Substitutions in a nanobody against a WYL domain-containing protein

The target is a WYL domain-containing protein from Pelagibacterium, possibly a single domain of it: MNHVRMTYTERLLAIVQVYCAATGMTREQVSYQVFRDQRRLGRMAEGEASITVRSFDSALIWLSANWPATEQWPDYLHRPVDVEVAQ

The starting nanobody, numbered sequentially along its chain like the target, is: QVQLQESGGGLVQAGGSLRLSCAASGRTSSIINIGWFRQAPGKEREFVATVFWLVNHSVYADFVKGRFTLSRDNAKNMVYLQMNSLKPEDTAVYYCGALTSFDTPTKAEEYDYWGQGTQVTVSS

Folding the sequences together gives this model.
């Protein structure tokens, strides 16, 4: 794990997976909330889509704002903890 | 292409502890999650805990309530479930499973490979 560089899509898919496990939301529900497209994360998981850095950052902001209080934020990603600043 | 073997089950008195082990072999580079599930007679396989292999994070079922802890030994492809403050209702066959895709790791039906199970019996 620590020897393998993760792509942006893998980094996003992994933290979404943690979120879904912790909250009971489906990947499709998260995909809709973040991208307004319930299939976007599934296509990324299948290798059929990618993500821009800007969209990745926006996804993390949504996840941070909706992160369950009882679950630790995974340490491999910096949590965007700023107030809602233009994103 | 992933083989899993559980060990460490046994008989313990209520309040006691056990440490379960899950040894993974084969195409272990494909593992996304290793999860522990349990099955009591007449019941469905129930989610206990899962470790996220790529990101070194763990999630637990609510009934665990801090009693169980996952850990891993990266060098040996081992996952451990430390079970403390055991109760008679924890009695079950415990299974480890491997999930090899970014699917829901709390659902047993999503796991692709399973071990044979190890019996845990907690007496009152």
């Amino acid at each position: 794990m620590n020897h393998v560089r993760m792509t942006y899509t893998e980094r996003l898919l992994a933290i979404v997976q943690v979120y879904c496990a912790a909250t009971g939301m489906t990947r499709e529900q998260v995909s809709y909330q973040v991208f307004r497209d319930q299939r976007r994360l599934g296509r990324m998981a299948e290798g059929e889509a990618s993500i821009t850095v800007r969209s990745f950052d926006s996804a993390l902001i949504w996840l941070s704002a909706n992160w369950p209080a009882t679950e630790q934020w995974p340490d491999y990603l910096h949590r965007p903890v700023d107030v809602e600043v233009a994103q | 292409q992933v083989q899993l073997q559980e060990s460490g089950g046994g008989l313990v008195q209520a309040g006691g502890s056990l440490r379960l082990s899950c040894a993974a072999s084969g195409r272990t580079s494909s593992i996304i999650n290793i999860g522990w599930f349990r099955q009591a007679p007449g019941k469905e396989r129930e989610f206990v805990a899962t470790v996220f292999w790529l990101v070194n994070h763990s999630v637990y079922a609510d009934f665990v309530k801090g009693r169980f802890t996952l850990s891993r030994d990266n060098a040996k492809n081992m996952v451990y479930l430390q079970m403390n403050s055991l109760k008679p209702e924890d009695t079950a066959v415990y299974y480890c499973g491997a999930l090899t895709s970014f699917d829901t790791p709390t659902k047993a039906e999503e796991y692709d490979y399973w071990g044979q199970g190890t019996q845990v019996t907690v007496s009152s």

All structures and binding effects described here are computed predictions that have not been tested by experiment.

1. The first design makes the substitution N56D in the binder's CDR2, where the asparagine has no stable contact with the target. Predicted affinity falls, and the starting nanobody remains the current lead. The aspartate finds no partner either, and neighboring V55 loses its packing against target M6. The added charge may unsettle the loop.

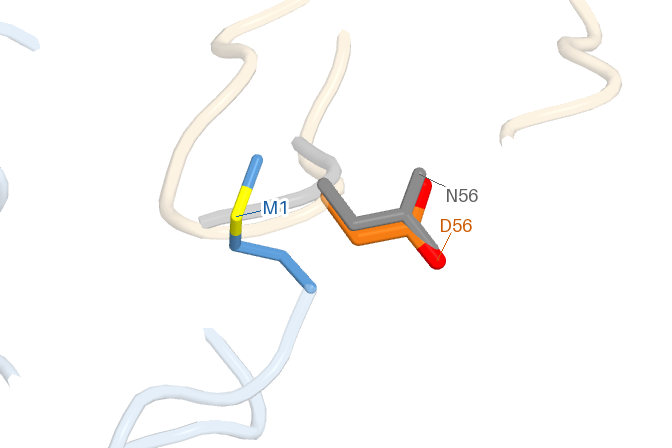
N56D near target M1, with the old side chain in gray, the new one in orange and the target in blue. Each close-up shows one of several predicted models, with close polar atoms joined by dashes; the text follows the consensus of the predictions, so the two can differ.

2. N56D+F102Y+T104N repeats that substitution with two in CDR3. Binder F102 lies against L13 and A14 on a target helix and hydrogen-bonds to R27 through its backbone, while N56 and T104 make no lasting contact. Predicted affinity rises, and all three substitutions pass into the current lead. Y102 keeps the old contacts and adds target Q17, N104 grazes C20 and A21, and D56 stays free. Since N56D alone is unfavorable, the gain probably involves CDR3, though this design cannot apportion the credit.

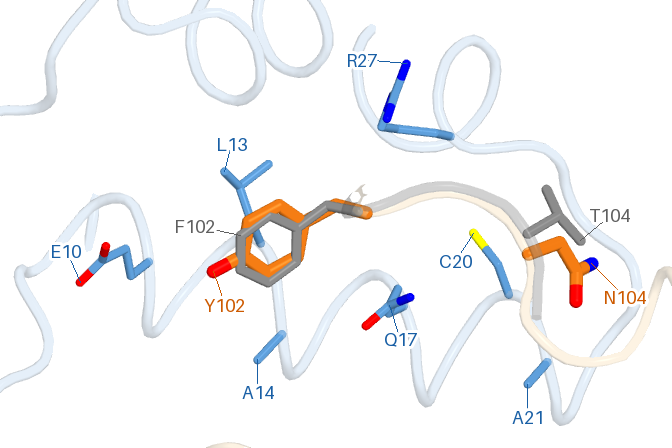
F102Y and T104N beside target L13, A14, Q17, C20, A21 and R27.

3. In V59S+L99I+D103E, binder V59 starts out against target A21, and L99 just brushes Q17. D103 forms a salt bridge with target R27 and uses its backbone to hydrogen-bond to Q17. The result is a steep fall in predicted affinity. No reliable binding arrangement emerges, so the new contacts are unknown. Serine offers less nonpolar surface and glutamate carries its charge farther out, either of which could spoil the fit.

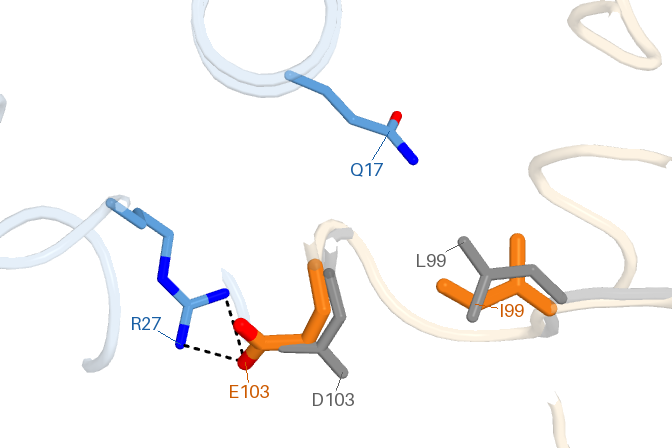
D103E and L99I with target Q17 and R27.

4. H57Y replaces a CDR2 histidine that rests on target V18, Q72 and P74 and hydrogen-bonds to E71. Predicted affinity falls sharply. Yet tyrosine retains V18, P74 and the bond to E71, and it hydrogen-bonds to the Q72 backbone. Binder F52 also gains target A14, and Y102 gains A45. These contacts do not explain the loss.

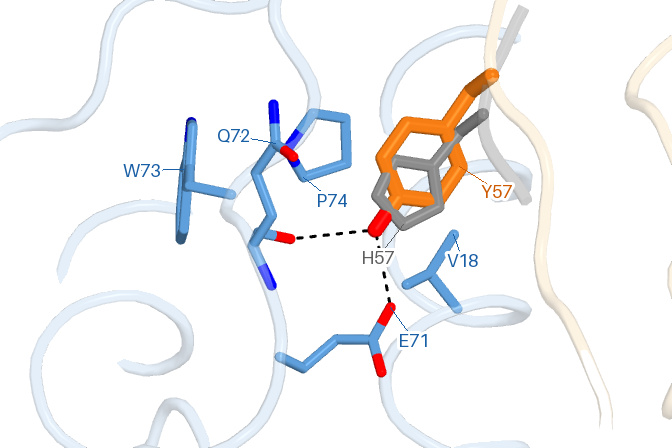
H57Y among target V18, E71, Q72 and P74.

5. H57R puts a long, positively charged side chain in place of the same histidine, the partner of target V18, E71, Q72 and P74. Here too, predicted affinity falls a long way. The nanobody shifts, with R57 forming a salt bridge to target E10 and hydrogen bonds to the backbone of H3 and R5, while binder Y102 loses A14. In this sequence, the new polar contacts apparently fail to repay the loss of the original fit.

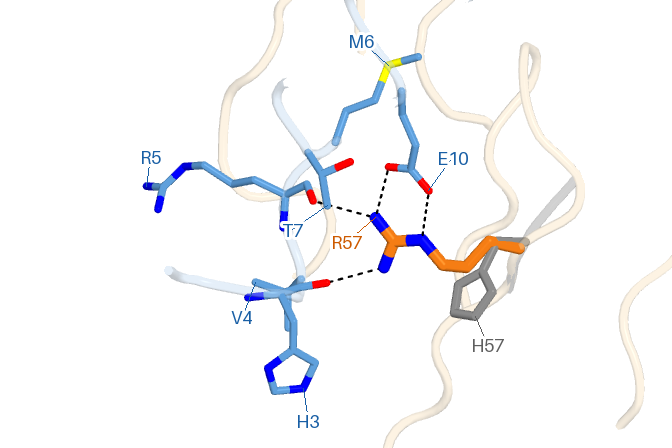
H57R near target H3, R5 and E10, with the two designs superimposed.

6. N33Y+V59F+Y102K touches all three binding loops. N33 in CDR1 hydrogen-bonds to target Q17, V59 meets A21, and Y102 covers L13, A14 and Q17 while its backbone bonds to R27. A large fall in predicted affinity follows. The binder docks differently, with Y33 bonded to target E10, F59 against V4 and K102 only skimming M6. Two bulkier residues and a charge in place of a ring probably prevent the original packing, but their effects cannot be separated.

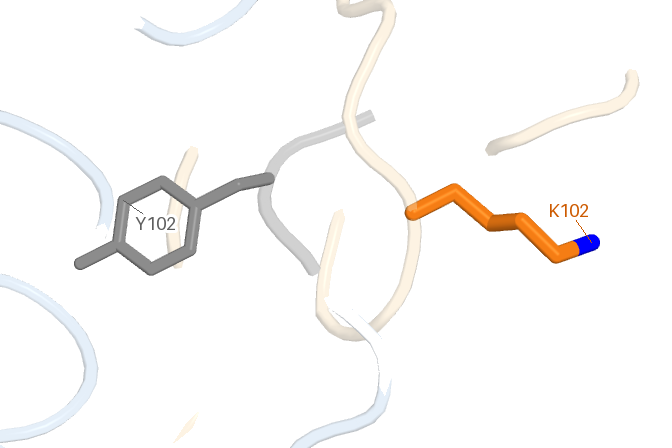
Y102K, with the two designs superimposed and no target residue close enough to show.

7. Y102N+N104L+T106R is confined to CDR3. It replaces the ring lying on target L13, A14 and Q17, the asparagine lightly touching C20 and A21, and the threonine resting on A21. Predicted affinity falls heavily, and the complex cannot be modeled with confidence. Asparagine would cover less of the nonpolar helix surface than tyrosine, and arginine may be too large beside A21, though neither idea is tested alone.

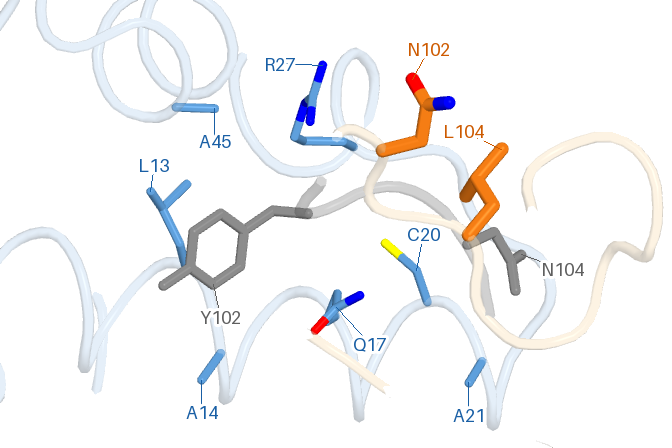
Y102N and N104L superimposed on the earlier complex, near target L13, A14, Q17, C20 and A21.

8. The next design is L54V+S101N+Y102F. Binder L54 contacts M6 near the target's N-terminus, S101 grazes Q17, and Y102 sits on L13, A14 and Q17. Predicted affinity falls substantially. V54 still reaches M6, N101 still grazes Q17, and F102 keeps L13, A14 and the backbone bond to R27, giving up only Q17. So small a change in contacts leaves the result unexplained.

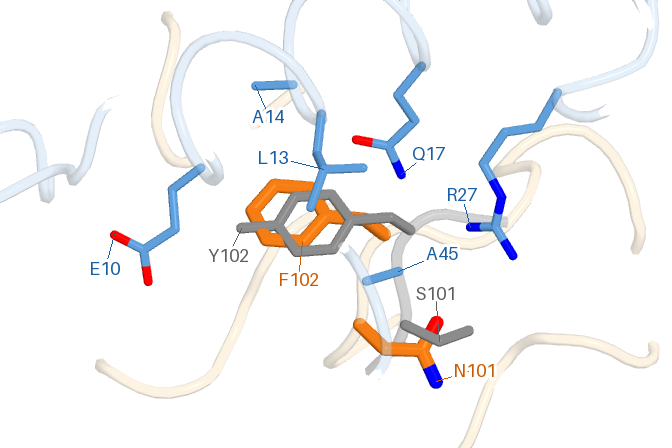
Y102F and S101N with target L13, A14, Q17 and R27.

9. F52R+Y102F+D103N alters the CDR2 phenylalanine lying on target Q17 and V18, the tyrosine on L13, A14 and Q17, and the aspartate paired with R27. The fall in predicted affinity is severe, and no dependable model of the complex results. Arginine would bring charge into a packed site, while asparagine cannot form the salt bridge. Either could contribute.

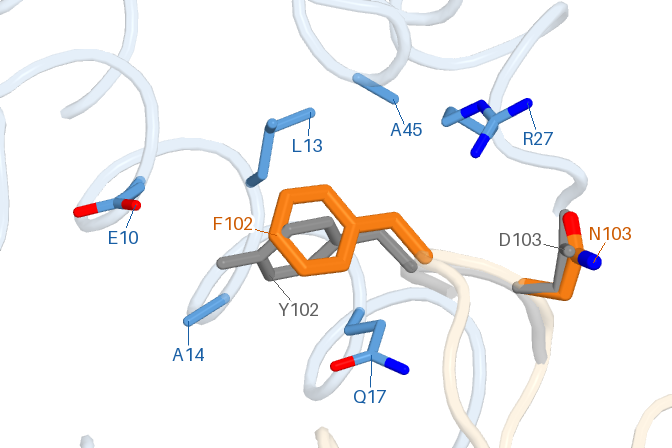
Y102F and D103N superimposed on the earlier complex, near target L13, A14, Q17 and R27.

10. Y102F alone removes the hydroxyl from the ring that contacts target L13, A14 and Q17. Predicted affinity is essentially unchanged, and the current lead keeps its tyrosine. F102 holds L13, A14 and the backbone bond to R27, and trades Q17 for E10. The hydroxyl therefore seems dispensable, which points to the other substitutions for the losses in designs 8 and 9. This sequence also differs from design 1 only by T104N, suggesting that N104 supplies much of the gain in design 2.

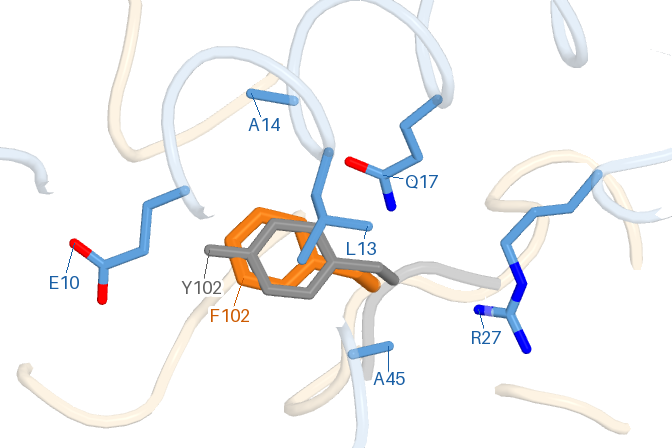
Y102F against target E10, L13, A14, Q17 and R27.

11. I32Y+H57F+L99V changes two binder residues at the edge of target Q17, along with the histidine that packs against V18, Q72 and P74 and bonds to E71. Predicted affinity falls. F57 preserves the packing but cannot make the hydrogen bond, and neither Y32 nor V99 holds a contact. The backbone of binder S101 gains a bond to Q17, but L54 loses M6, and Y102 loses both Q17 and its bond to R27. The cost may be spread across these losses.

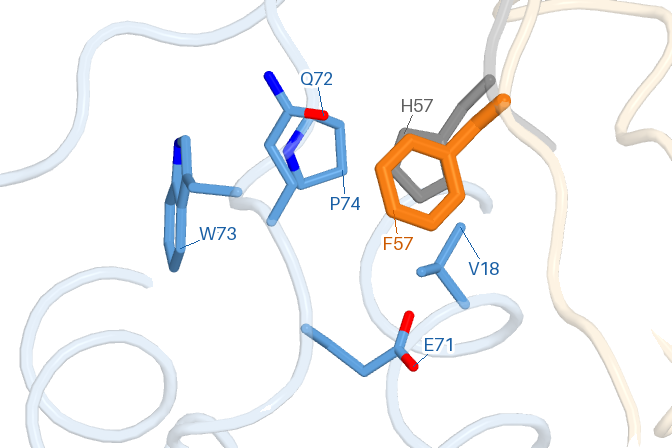
H57F beside target V18, E71, Q72 and P74.

12. F52Y adds a hydroxyl to the binder ring that lies on target Q17 and V18. This makes predicted affinity fall markedly. Y52 keeps both contacts and N104 settles against target A21, but D103 loses its salt bridge with R27, and P105 and T106 both leave A21. The hydroxyl probably lacks room and displaces CDR3, showing how a substitution can keep its own contacts while disrupting those of another loop.

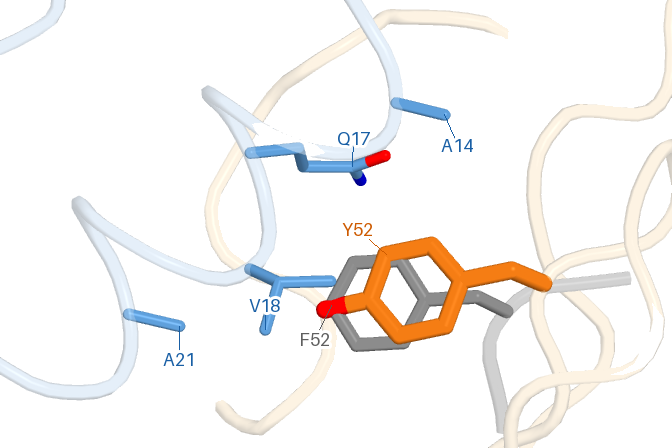
F52Y with target A14, Q17, V18 and A21.

13. V55I lengthens a CDR2 side chain that touches target M6 and Y76. Predicted affinity rises, and this design becomes the current lead. I55 keeps both partners and also reaches target A14, although binder Y102 loses Q17. The extra carbon likely fills a small nonpolar gap between the target's loops and helix while preserving the branched shape of valine.

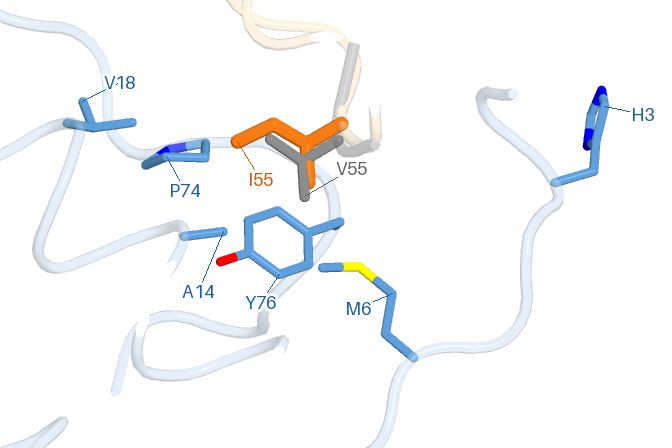
V55I among target M6, A14 and Y76.

14. I55P+Y102L+T106R replaces that isoleucine on target M6, A14 and Y76, the tyrosine on L13 and A14, and the threonine on A21. Predicted affinity falls drastically, with no trustworthy placement of the binder. Proline may distort CDR2, and leucine lacks the broad face of a ring. T106R also appears in design 7, which makes it a suspect, but both designs remove the aromatic residue at 102 as well.

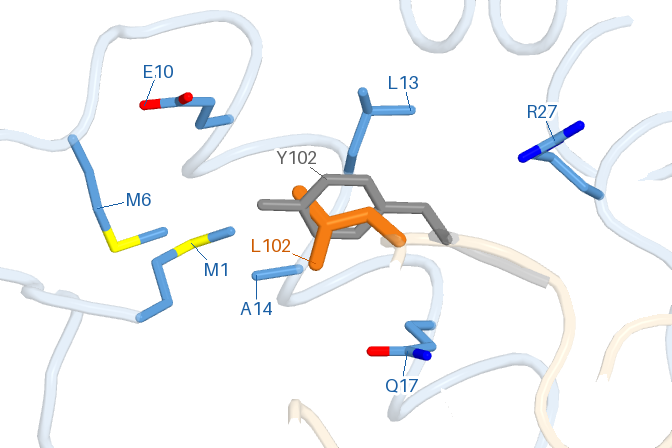
Y102L near target L13, A14, Q17 and R27.

15. F52L exchanges the ring on target Q17 and V18 for a smaller aliphatic side chain. The design shows a fall in predicted affinity. L52 touches target A14 instead of the former partners, and binder I55 loses A14. Taken with F52Y, this suggests a site that needs the reach of phenylalanine but accepts little more.

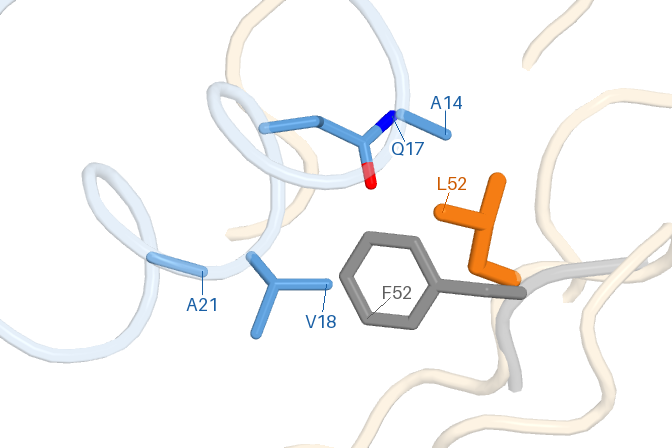
F52L with target A14, Q17, V18 and A21.

16. H57R is now made with I55 present, the histidine still packing on target V18, Q72 and P74 and bonding to E71. Predicted affinity falls steeply. The binder takes up a different position, with R57 again paired with target E10 and bonded to the H3 and R5 backbone. The added packing from I55 is apparently insufficient to hold the original arrangement.

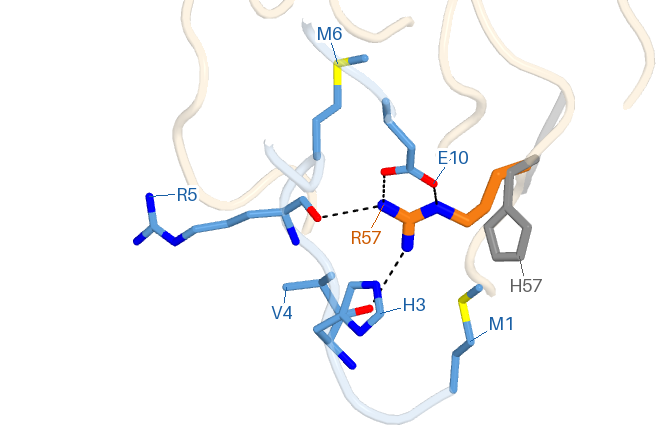
H57R near target H3, R5 and E10, with the two designs superimposed.

17. K107R swaps one positive side chain for another at a CDR3 position with no persistent target contact. Predicted affinity holds about level, and the substitution is not kept. Arginine also stays clear of the target, so with the charge preserved there is probably little to gain or lose.

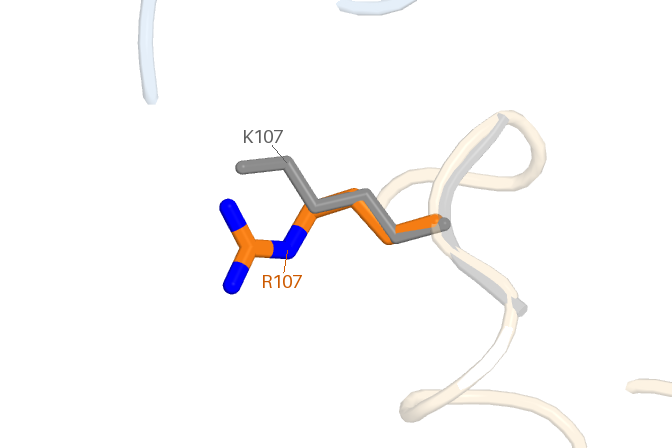
K107R, with no target residue close enough to show.

18. H57R+S58T+E110L changes the histidine on target V18, E71, Q72 and P74, a neighboring serine that brushes E71, and a CDR3 glutamate with no regular contact. There is little change in predicted affinity, and the current lead stands. This time R57 stays at the histidine's site, packing on V18, forming a salt bridge with E71 and bonding to the Q72 backbone. T58 and L110 make no stable contact, while binder N104 gains target C20 and Y102 loses A14. Arginine can thus be tolerated in some sequences, although the contacts do not reveal which companion substitution permits it.

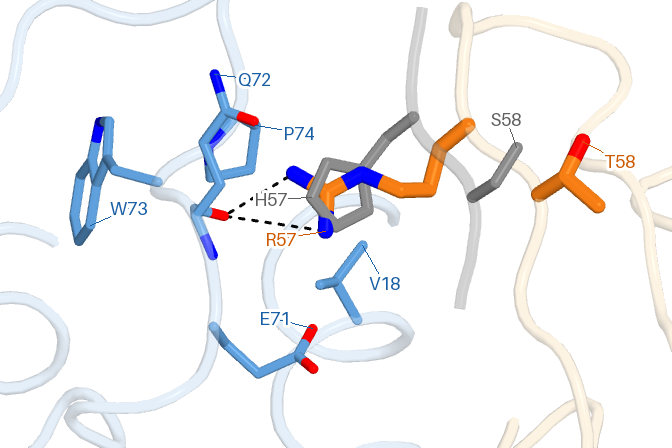
H57R and S58T beside target V18, E71, Q72 and P74.

The best design overall is design 13, which carries V55I+N56D+F102Y+T104N. Its predicted affinity is far above that of the starting nanobody, and its interface is modeled with confidence.

Its sequence is: QVQLQESGGGLVQAGGSLRLSCAASGRTSSIINIGWFRQAPGKEREFVATVFWLIDHSVYADFVKGRFTLSRDNAKNMVYLQMNSLKPEDTAVYYCGALTSYDNPTKAEEYDYWGQGTQVTVSS

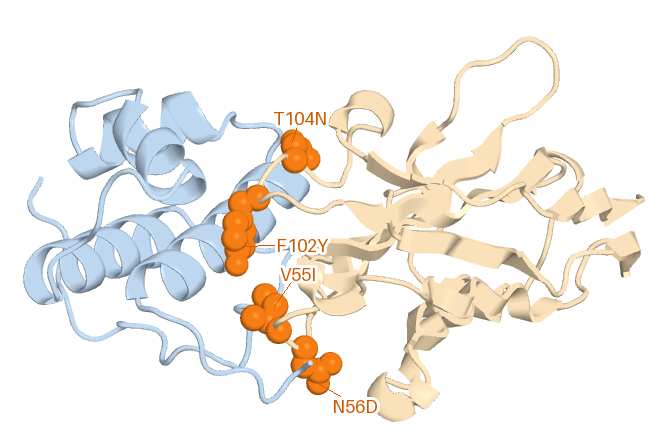
The final complex, with the target in pale blue, the binder in pale orange and the substituted side chains as orange spheres.

The predictions favor a binder that closely covers the target's helical surface from L13 to A21. Binder position 52 does best with phenylalanine over Q17 and V18, and position 102 takes either phenylalanine or tyrosine over L13 and A14. Compact V59, P105 and T106 surround target A21, with asparagine favored nearby at 104. Binder L54 meets target M1, V4 and M6, and isoleucine outperforms valine at 55, where it spans M6, A14 and Y76.

Polar contacts complete the modeled interface. Binder N33 and the D103 backbone bond to target Q17, while the D103 side chain and the backbone at 102 engage R27. Histidine is the most dependable choice at 57, combining packing on V18, Q72 and P74 with a hydrogen bond to E71.

The predictions argue against tyrosine or leucine at 52, and against tyrosine or an unaccompanied arginine at 57. Removing the ring at 102, altering D103 and placing larger residues beside target A21 also look risky, although those changes are tested only in combination.